# Designing a minibinder against a DUF6894 protein

How can a small protein cover a surface that mixes extended strand, helix and loop? Strands present polar backbone groups that need partners, hydrophobic side chains favor burial, and charged ones resist losing their water. This site on a DUF6894 domain-containing protein from Methylobacteriaceae posed all of these problems together.

Target sequence: MPRYFFDTHDGEFHRDDEGSEQADFEAARKEAMIFLPEVARWEIPKDGDHRSFSVFVRDESGAIVYTGTLTYSGLRLTSAG

Starting binder, 82 residues: ELTFEIDGYGELKLVGSDSSYDKDTKTLNATFDFKFFPDDDGNYYYYTVTLTFHDEEADEEDFEYFKEFIIIVMASVLKDKV

Here is the predicted structure of the unmutated complex.
């Protein structure tokens, strides 16, 4: 099975050394769409303002074959009046 | 209309959604607005999630697939704010 690598950027670039075996390119795309929010989960609780997270899907040749970006805008915590 | 309970952490309510695909720029944009009620007091937090994908092969099926997963992930993110 082909192996894909999911590099991320959350203000700093993080290379995925393990990768994941995927049935094909479409499976890797869907995995990236799931992975973006998972990465954001670790950052959002700390700040709660807004964040931008990117994923870059690499294949075994090292080529980037898909990209996605998630931008989170959290409004400041307020009690309902 | 869509309400999701977060396993004892409160209630997440989707209060707005808007999406578009711009085929000229090959860009999918989506915005989801949520109210999170951490308890039964009527207090809430308001969240906006904006997603942007640059994908030359994107279509509406990819967007629908992503919408299903973003709801699950938002529940997970809000779990850590309790």
């Amino acid at each position: 099975m082909p192996r894909y690598f999911f590099d991320t950027h959350d203000g700093e670039f993080h290379r995925d050394d393990e990768g994941s075996e995927q049935a094909d390119f479409e499976a890797a795309r869907k995995e990236a769409m799931i992975f973006l929010p998972e990465v954001a989960r670790w950052e959002i609780p700390k700040d709660g303002d807004h964040r931008s997270f990117s994923v870059f899907v690499r294949d075994e040749s090292g080529a980037i074959v898909y990209t996605g970006t998630l931008t989170y805008s959290g409004l400041r915590l307020t009690s309902a009046g | 209309e869509l309400t999701f309970e977060i396993d004892g952490y409160g209630e997440l309510k989707l209060v707005g959604s808007d999406s578009s695909y711009d085929k000229d720029t090959k860009t999918l944009n989506a915005t989801f607005d949520f109210k999170f009620f951490p308890d039964d007091d009527g207090n809430y937090y308001y969240y906006t999630v904006t997603l942007t994908f640059h994908d030359e092969e994107a279509d509406e099926e990819d967007f629908e697939y992503f919408k299903e997963f973003i709801i699950i992930v938002m529940a997970s993110v809000l779990k850590d704010k309790v």

None of these binders was made or assayed; all structures and binding effects are predictions. Each candidate was built from and compared with the baseline, the best design up to that point. Residues belong to the binder unless marked as the target's.

## Candidate 1

Swapping Y to L at position 44, F to I at position 69 and S to Y at position 76 was predicted to be neutral. Position 44 lay in the binder's fourth strand, the others in its helix. Neither the start nor this candidate could be placed reliably on the target, and the start remained the baseline.

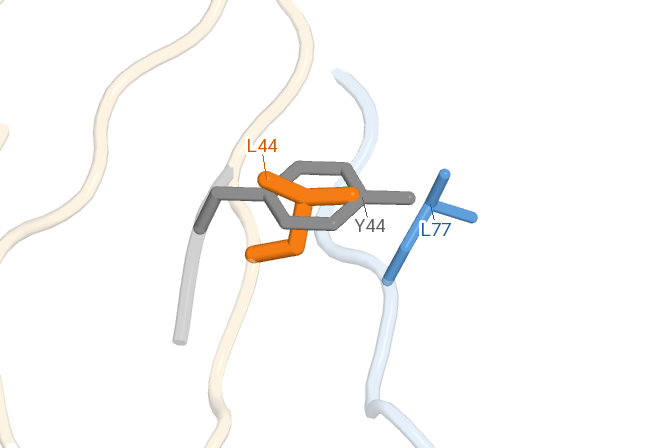
Y to L at position 44 near target L77, with the old binder laid onto the new pose (old side chain gray, new orange, target blue). Only one of the repeated predictions is pictured each time, with dashes for its possible hydrogen bonds; the text goes by what most predictions agree on, which may be fewer bonds.

## Candidate 2

F to H at position 53, H to N at position 54 and Y to E at position 65 made no appreciable computed difference. These strand and helix swaps left the placement uncertain, and they were dropped.

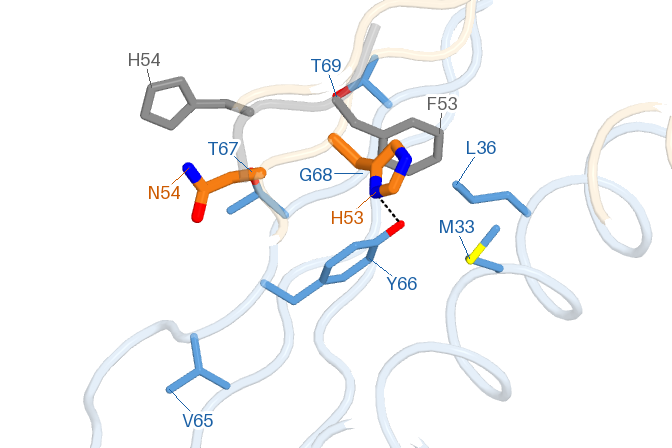
F to H at position 53 and H to N at position 54, with target M33, L36, Y66 and T67.

## Candidate 3

N to D at position 43 and D to H at position 80 were predicted to be advantageous. A credible binding arrangement emerged, with loop residue D43 against target T78 and helix residue H80 grazing target R41 and P45. Relocating a negative charge may have helped, but neither swap was isolated. Both entered the baseline.

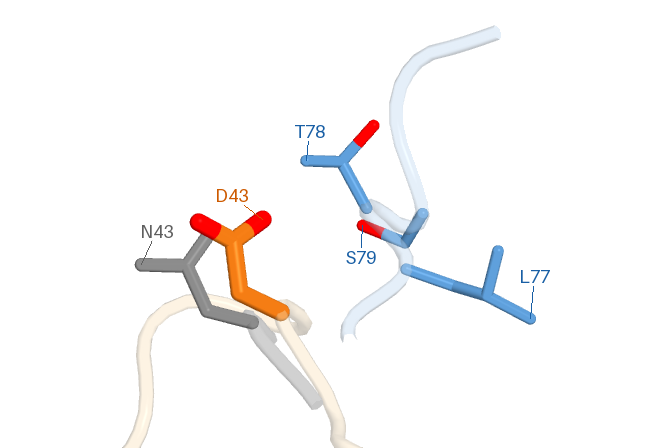
N to D at position 43 near target L77, T78 and S79, with the old binder laid onto the new pose.

## Candidate 4

D to N at position 43 and H to L at position 80 gave a poorer predicted binder. The arrangement that had put D43 beside target T78 became uncertain again. This hinted that the aspartate mattered, although position 80 also changed. The baseline stood.

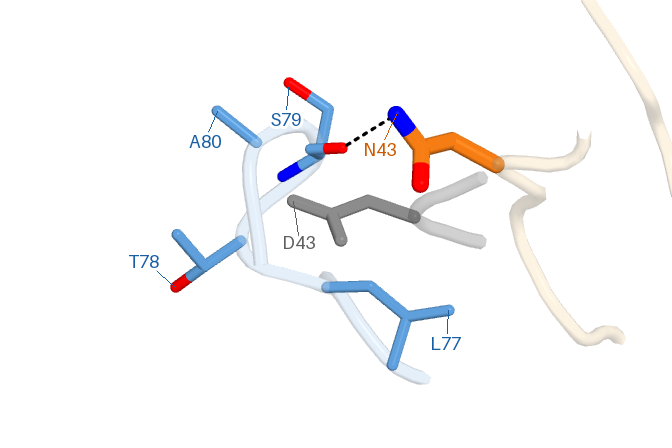
D to N at position 43, with target L77 through A80.

## Candidate 5

T to Q at position 48 and D to E at position 62 were computed to be unfavorable. The backbone of T48 had paired with target S73, and helix residue D62 had formed a salt bridge with target R29. With both side chains lengthened, no dependable placement remained to show which was responsible. Neither was kept.

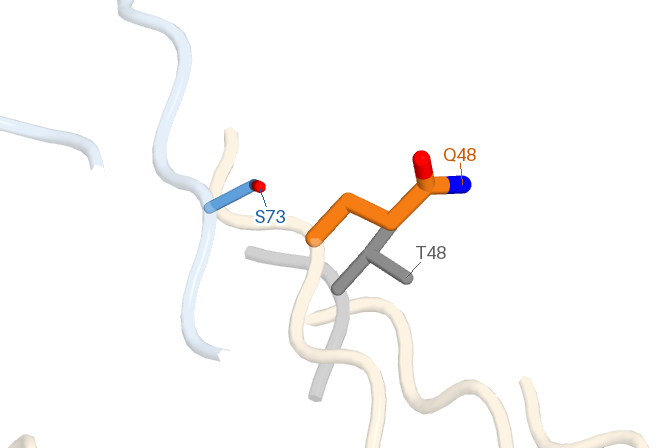
T to Q at position 48 near target S73, with the variant laid onto the earlier pose.

## Candidate 6

With Y to F at position 44, Y to F at position 47 and V to N at position 49, the modelled interface deteriorated. These strand residues had rested on target L77, Y72 and G74, and L70, respectively; now the docking was unclear. A polar amide plausibly suited target L70 less than valine did, though the lost hydroxyls could have contributed. The baseline held.

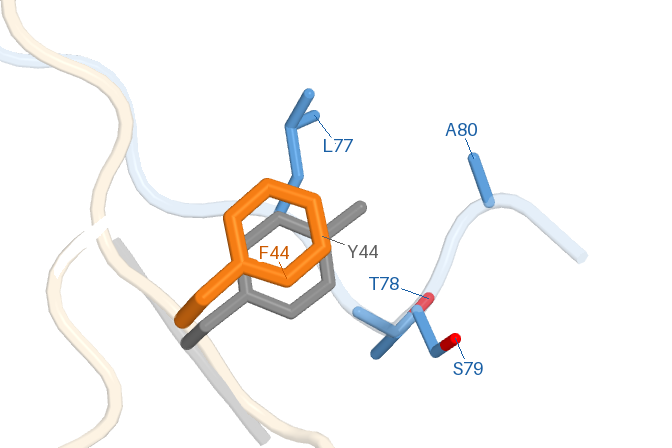
Y to F at position 44, with target L77 through A80.

## Candidate 7

T to N at position 50, F to D at position 53 and S to I at position 76 were predicted to be damaging, and were discarded. T50 had paired with the backbone of target T71, S76 had brushed target R41, and F53 had covered target M33, L36, Y66 and G68. Bringing a charge to that largely hydrophobic patch may explain why the binder no longer settled convincingly.

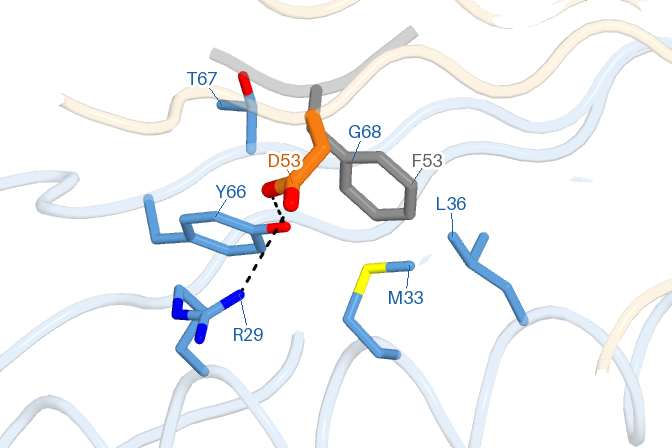
F to D at position 53, with target M33, L36, Y66 and G68.

## Candidate 8

D to L at position 43, Y to Q at position 45 and L to Y at position 51 were predicted to be harmful. The old residues had lain against target T78, R76 and L70, respectively. Tyrosine might have crowded target L70, but the candidate's placement was too doubtful to tell. Nothing was carried forward.

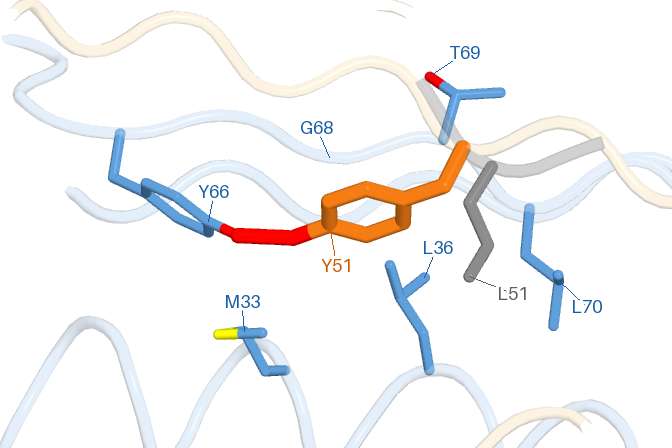
L to Y at position 51, with target M33, L36 and L70.

## Candidate 9

After G to P at position 42, F to L at position 66 and I to E at position 72, the modelled interface improved, giving a new baseline. P42 lost glycine's backbone hydrogen bond to target S79, L66 only skimmed target M33 where phenylalanine had packed, and position 72 still lacked a steady partner. Elsewhere, D43 gained packing against target R76 and L77, and L51 against target P37. The benefit therefore seemed indirect, perhaps from a stiffer loop or a reseated helix.

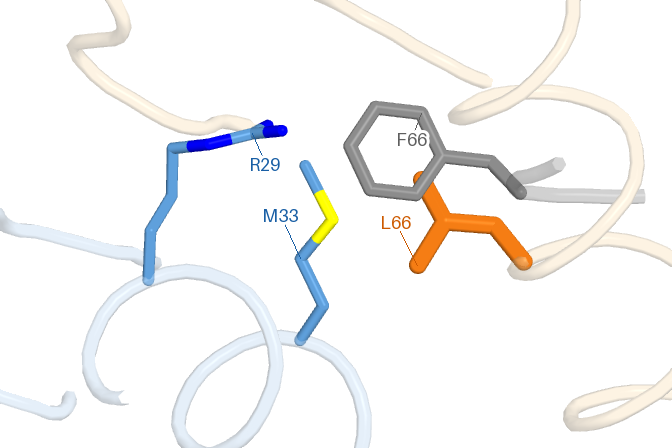
F to L at position 66, with target R29 and M33.

## Candidate 10

T to I at position 27, Y to F at position 47 and F to L at position 69 were predicted to be tolerated. Position 27, in the third strand, stayed off the interface. F47 still met target Y72 and G74, suggesting that the ring sufficed, while L69 kept target I34 and added target P37. The baseline was unchanged.

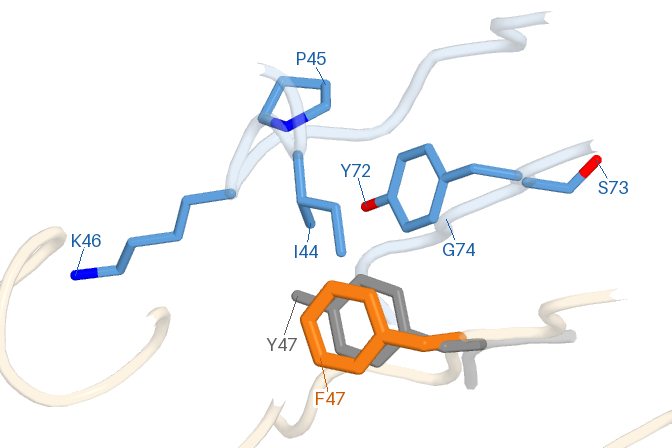
Y to F at position 47, with target K46, Y72 and G74.

## Candidate 11

T to N at position 48 and Y to F at position 65 were predicted to be harmless. N48 preserved the hydrogen bond to target S73, which ran between backbones and used neither side chain. F65 reached target I34, where tyrosine had made no lasting contact, but the pair did not displace the baseline.

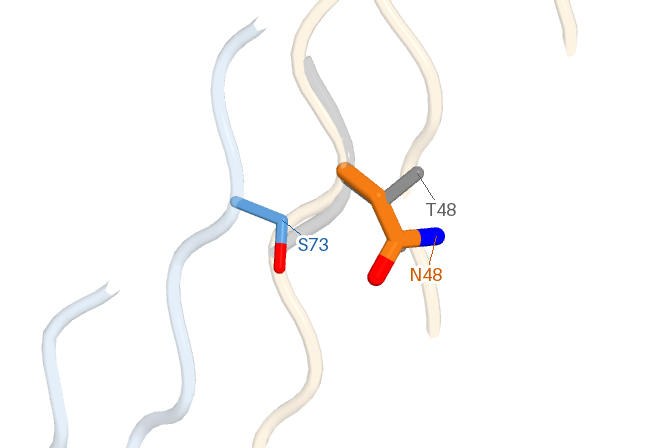
T to N at position 48, with target S73.

## Candidate 12

T to I at position 48 and K to Y at position 81 were computed to be neutral, and were not adopted. Pairing with target S73 again survived. K81 had leaned on target K46, whereas Y81 spread over target I44, P45 and K46 and added hydrogen bonds there. Extra contacts did not ensure better predicted binding.

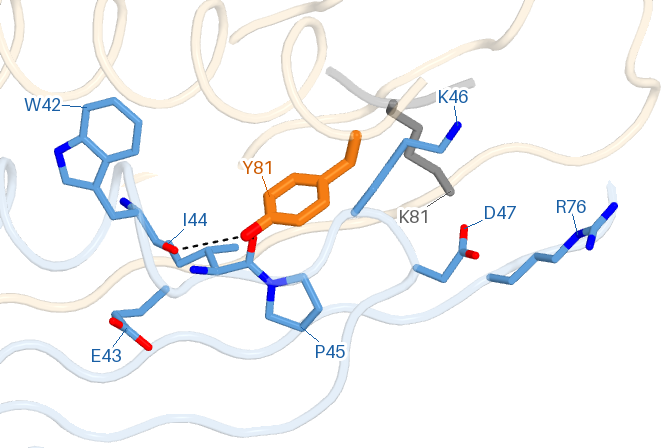
K to Y at position 81, with target I44, P45 and K46.

## Candidate 13

E to N at position 57, S to D at position 76 and H to K at position 80 left predicted binding about level. D76 replaced serine's hydrogen bond to target R41 with a salt bridge, perhaps offset by the cost of desolvating charges. N57 and K80 gained only glancing contacts, with target R29 and around target R41 to K46, respectively. The baseline stayed.

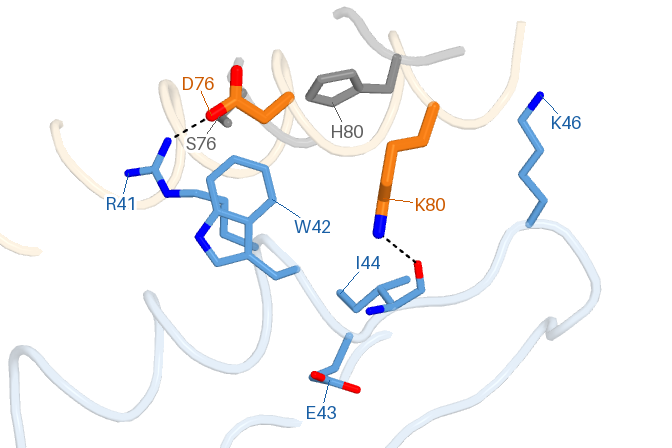
H to K at position 80 and S to D at position 76, with target R41, I44 and K46.

## Candidate 14

D to S at position 43, T to F at position 52 and H to Q at position 54 were predicted to be tolerated, but were not retained. S43 lost contact with target L77 while gaining a hydrogen bond to target R76. F52 and Q54 maintained backbone pairing with target T69 and T67 despite their different side chains.

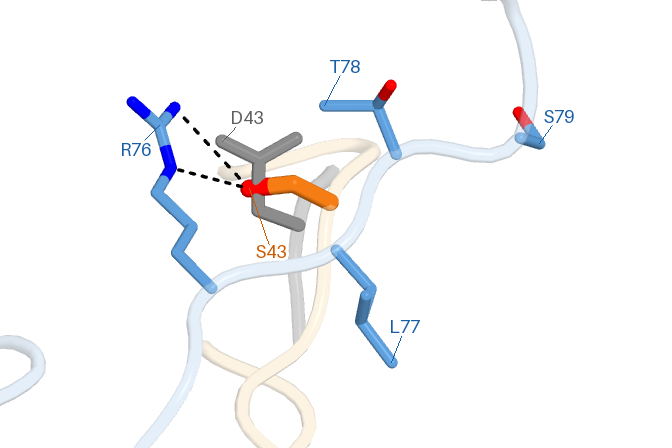
D to S at position 43, with target R76 through S79.

## Candidate 15

With D to L at position 43, T to H at position 52 and D to E at position 62, the modelled interface deteriorated sharply, and the baseline stood. L43 and H52 preserved the old contacts. D62 had bridged to target R29 and K30 and touched target M33; the longer E62 kept only the bridge to target R29 and approached the like-charged target E26. D55 also lost its hydrogen bond to target Y66, and K81 its contact with target K46. The contacts pointed toward E62, although both it and L43 had appeared in earlier poorer candidates.

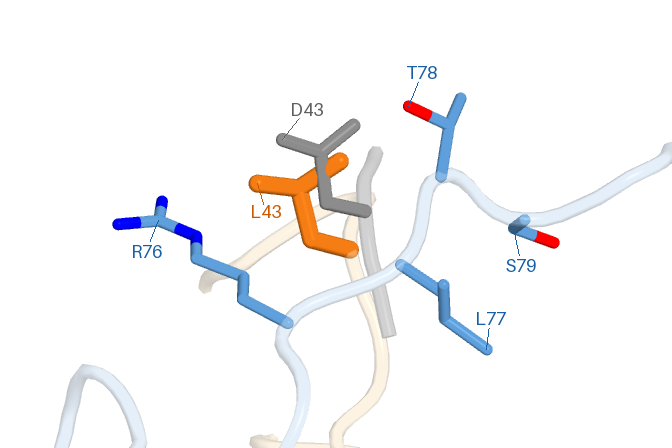
D to L at position 43, with target R76 through S79.

## Candidate 16

I to L at position 6, L to F at position 28 and Y to F at position 65 were predicted to be helpful, and joined the baseline. Unlike tyrosine, F65 settled against hydrophobic target I34. That contact had brought no net gain in candidate 11, so strand positions 6 and 28, both off the interface, may have contributed through the binder's own fold.

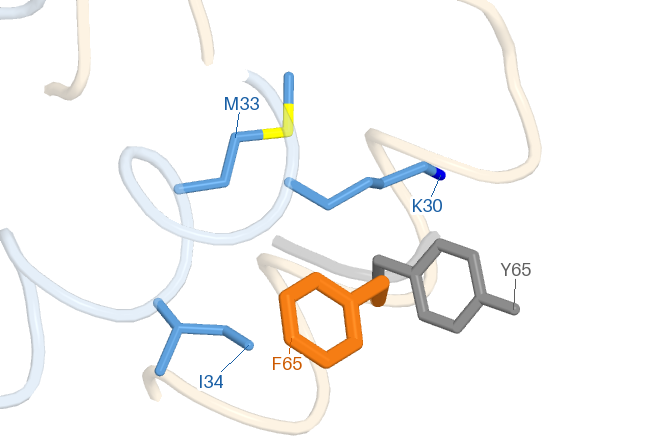
Y to F at position 65, with target K30, M33 and I34.

## Candidate 17

E to Q at position 1, F to L at position 69 and S to D at position 76 produced a better predicted binder and a new baseline. Position 1 remained without a partner. L69 kept target P37 but released target I34, D76 turned a hydrogen bond with target R41 into a salt bridge, and K81 gained contacts with target I44 and P45. L69 and D76 had each appeared in neutral candidates, so the gain may have depended on context.

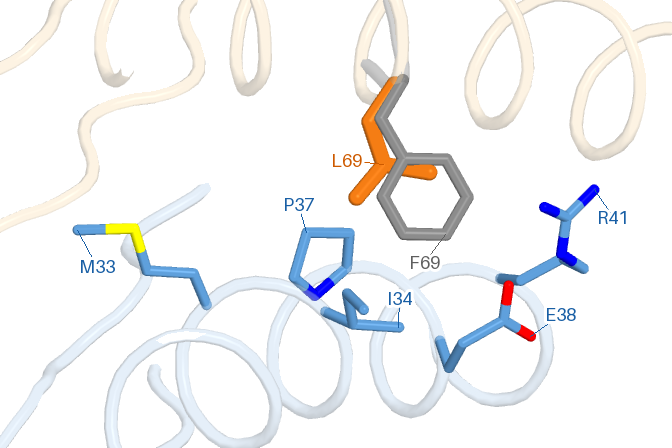
F to L at position 69, with target I34, P37 and R41.

## Candidate 18

Y to A at position 44, F to I at position 53 and I to T at position 70 were computed to be strongly unfavorable, and were dropped. A44 still paired with target L77 but lost target S79. I53 retained target G68 while losing target M33, L36 and Y66, and T70 gave up target P37. Hydrogen bonds from Y47 and K81 to the target loop also vanished. Reduced hydrophobic coverage probably outweighed new packing by Y46 and L69.

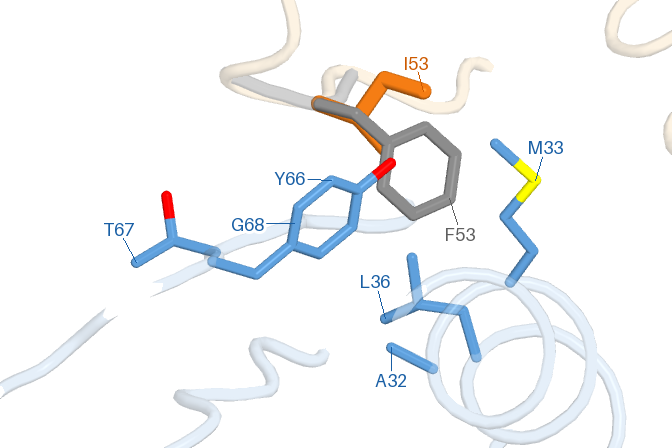
F to I at position 53, with target M33, L36, Y66 and G68.

## Candidate 19

Y to F at position 47, T to N at position 48 and L to S at position 78 were predicted to be advantageous, and were kept. F47 and S78 both let go of target K46, while F47 stayed on target Y72 and G74, and N48 still paired with target S73. K81 traded its bond to target I44 and packing on target P45 for hydrogen bonds to target Y72 and the backbone of target P45 and K46. The smaller side chains may have made room for this shift, though no swap was isolated.

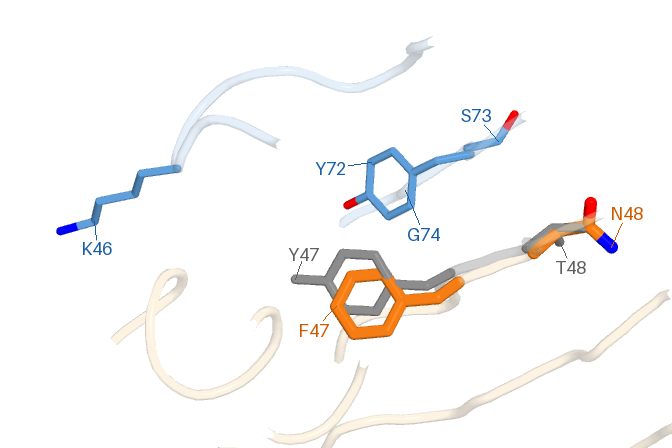
Y to F at position 47 and T to N at position 48, with target K46, Y72, S73 and G74.

## What the target wants from a binder

Candidate 19 was the best overall, a far better predicted binder than the start, with a confidently modelled interface.

Final sequence: QLTFELDGYGELKLVGSDSSYDKDTKTFNATFDFKFFPDDDPDYYYFNVTLTFHDEEADEEDFEFLKELIIEVMADVSKHKV

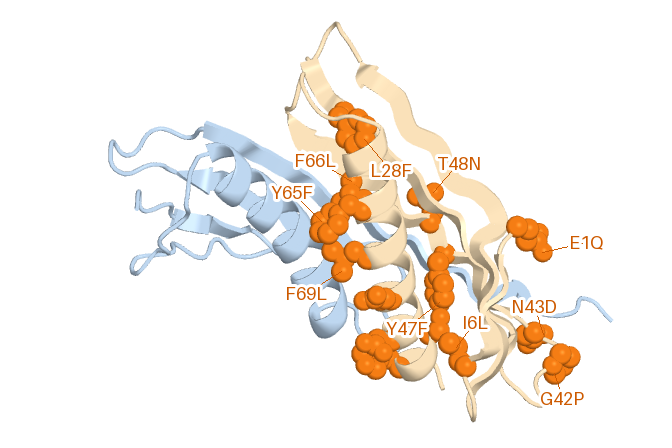
The final complex, with the target pale blue, the binder pale orange and side chains that differ from the start as orange spheres.

The predictions favored a strand whose positions 44, 46, 48, 50, 52 and 54 paired backbone to backbone with the target strand from L77 to T67. Positions 48 and 54 accepted some variety. Between the paired residues, Y45, F47, V49, L51 and F53 supplied aromatic or aliphatic packing, with F53 spanning the patch around target M33 and Y66.

On the helix, they favored hydrophobic F65, L69, I70 and V73 over target I34 and P37. Acidic residues met the basic rim: D41 and D43 at target R76, D55 and D62 at target R29, D62 also at target K30, and D76 at target R41. K81 donated hydrogen bonds to the target loop.

The changes to avoid, all inferred from combined swaps, were a charged or smaller residue at position 53, polar residues at 49 or 70, a bulky ring at 51, and a longer acid at 62.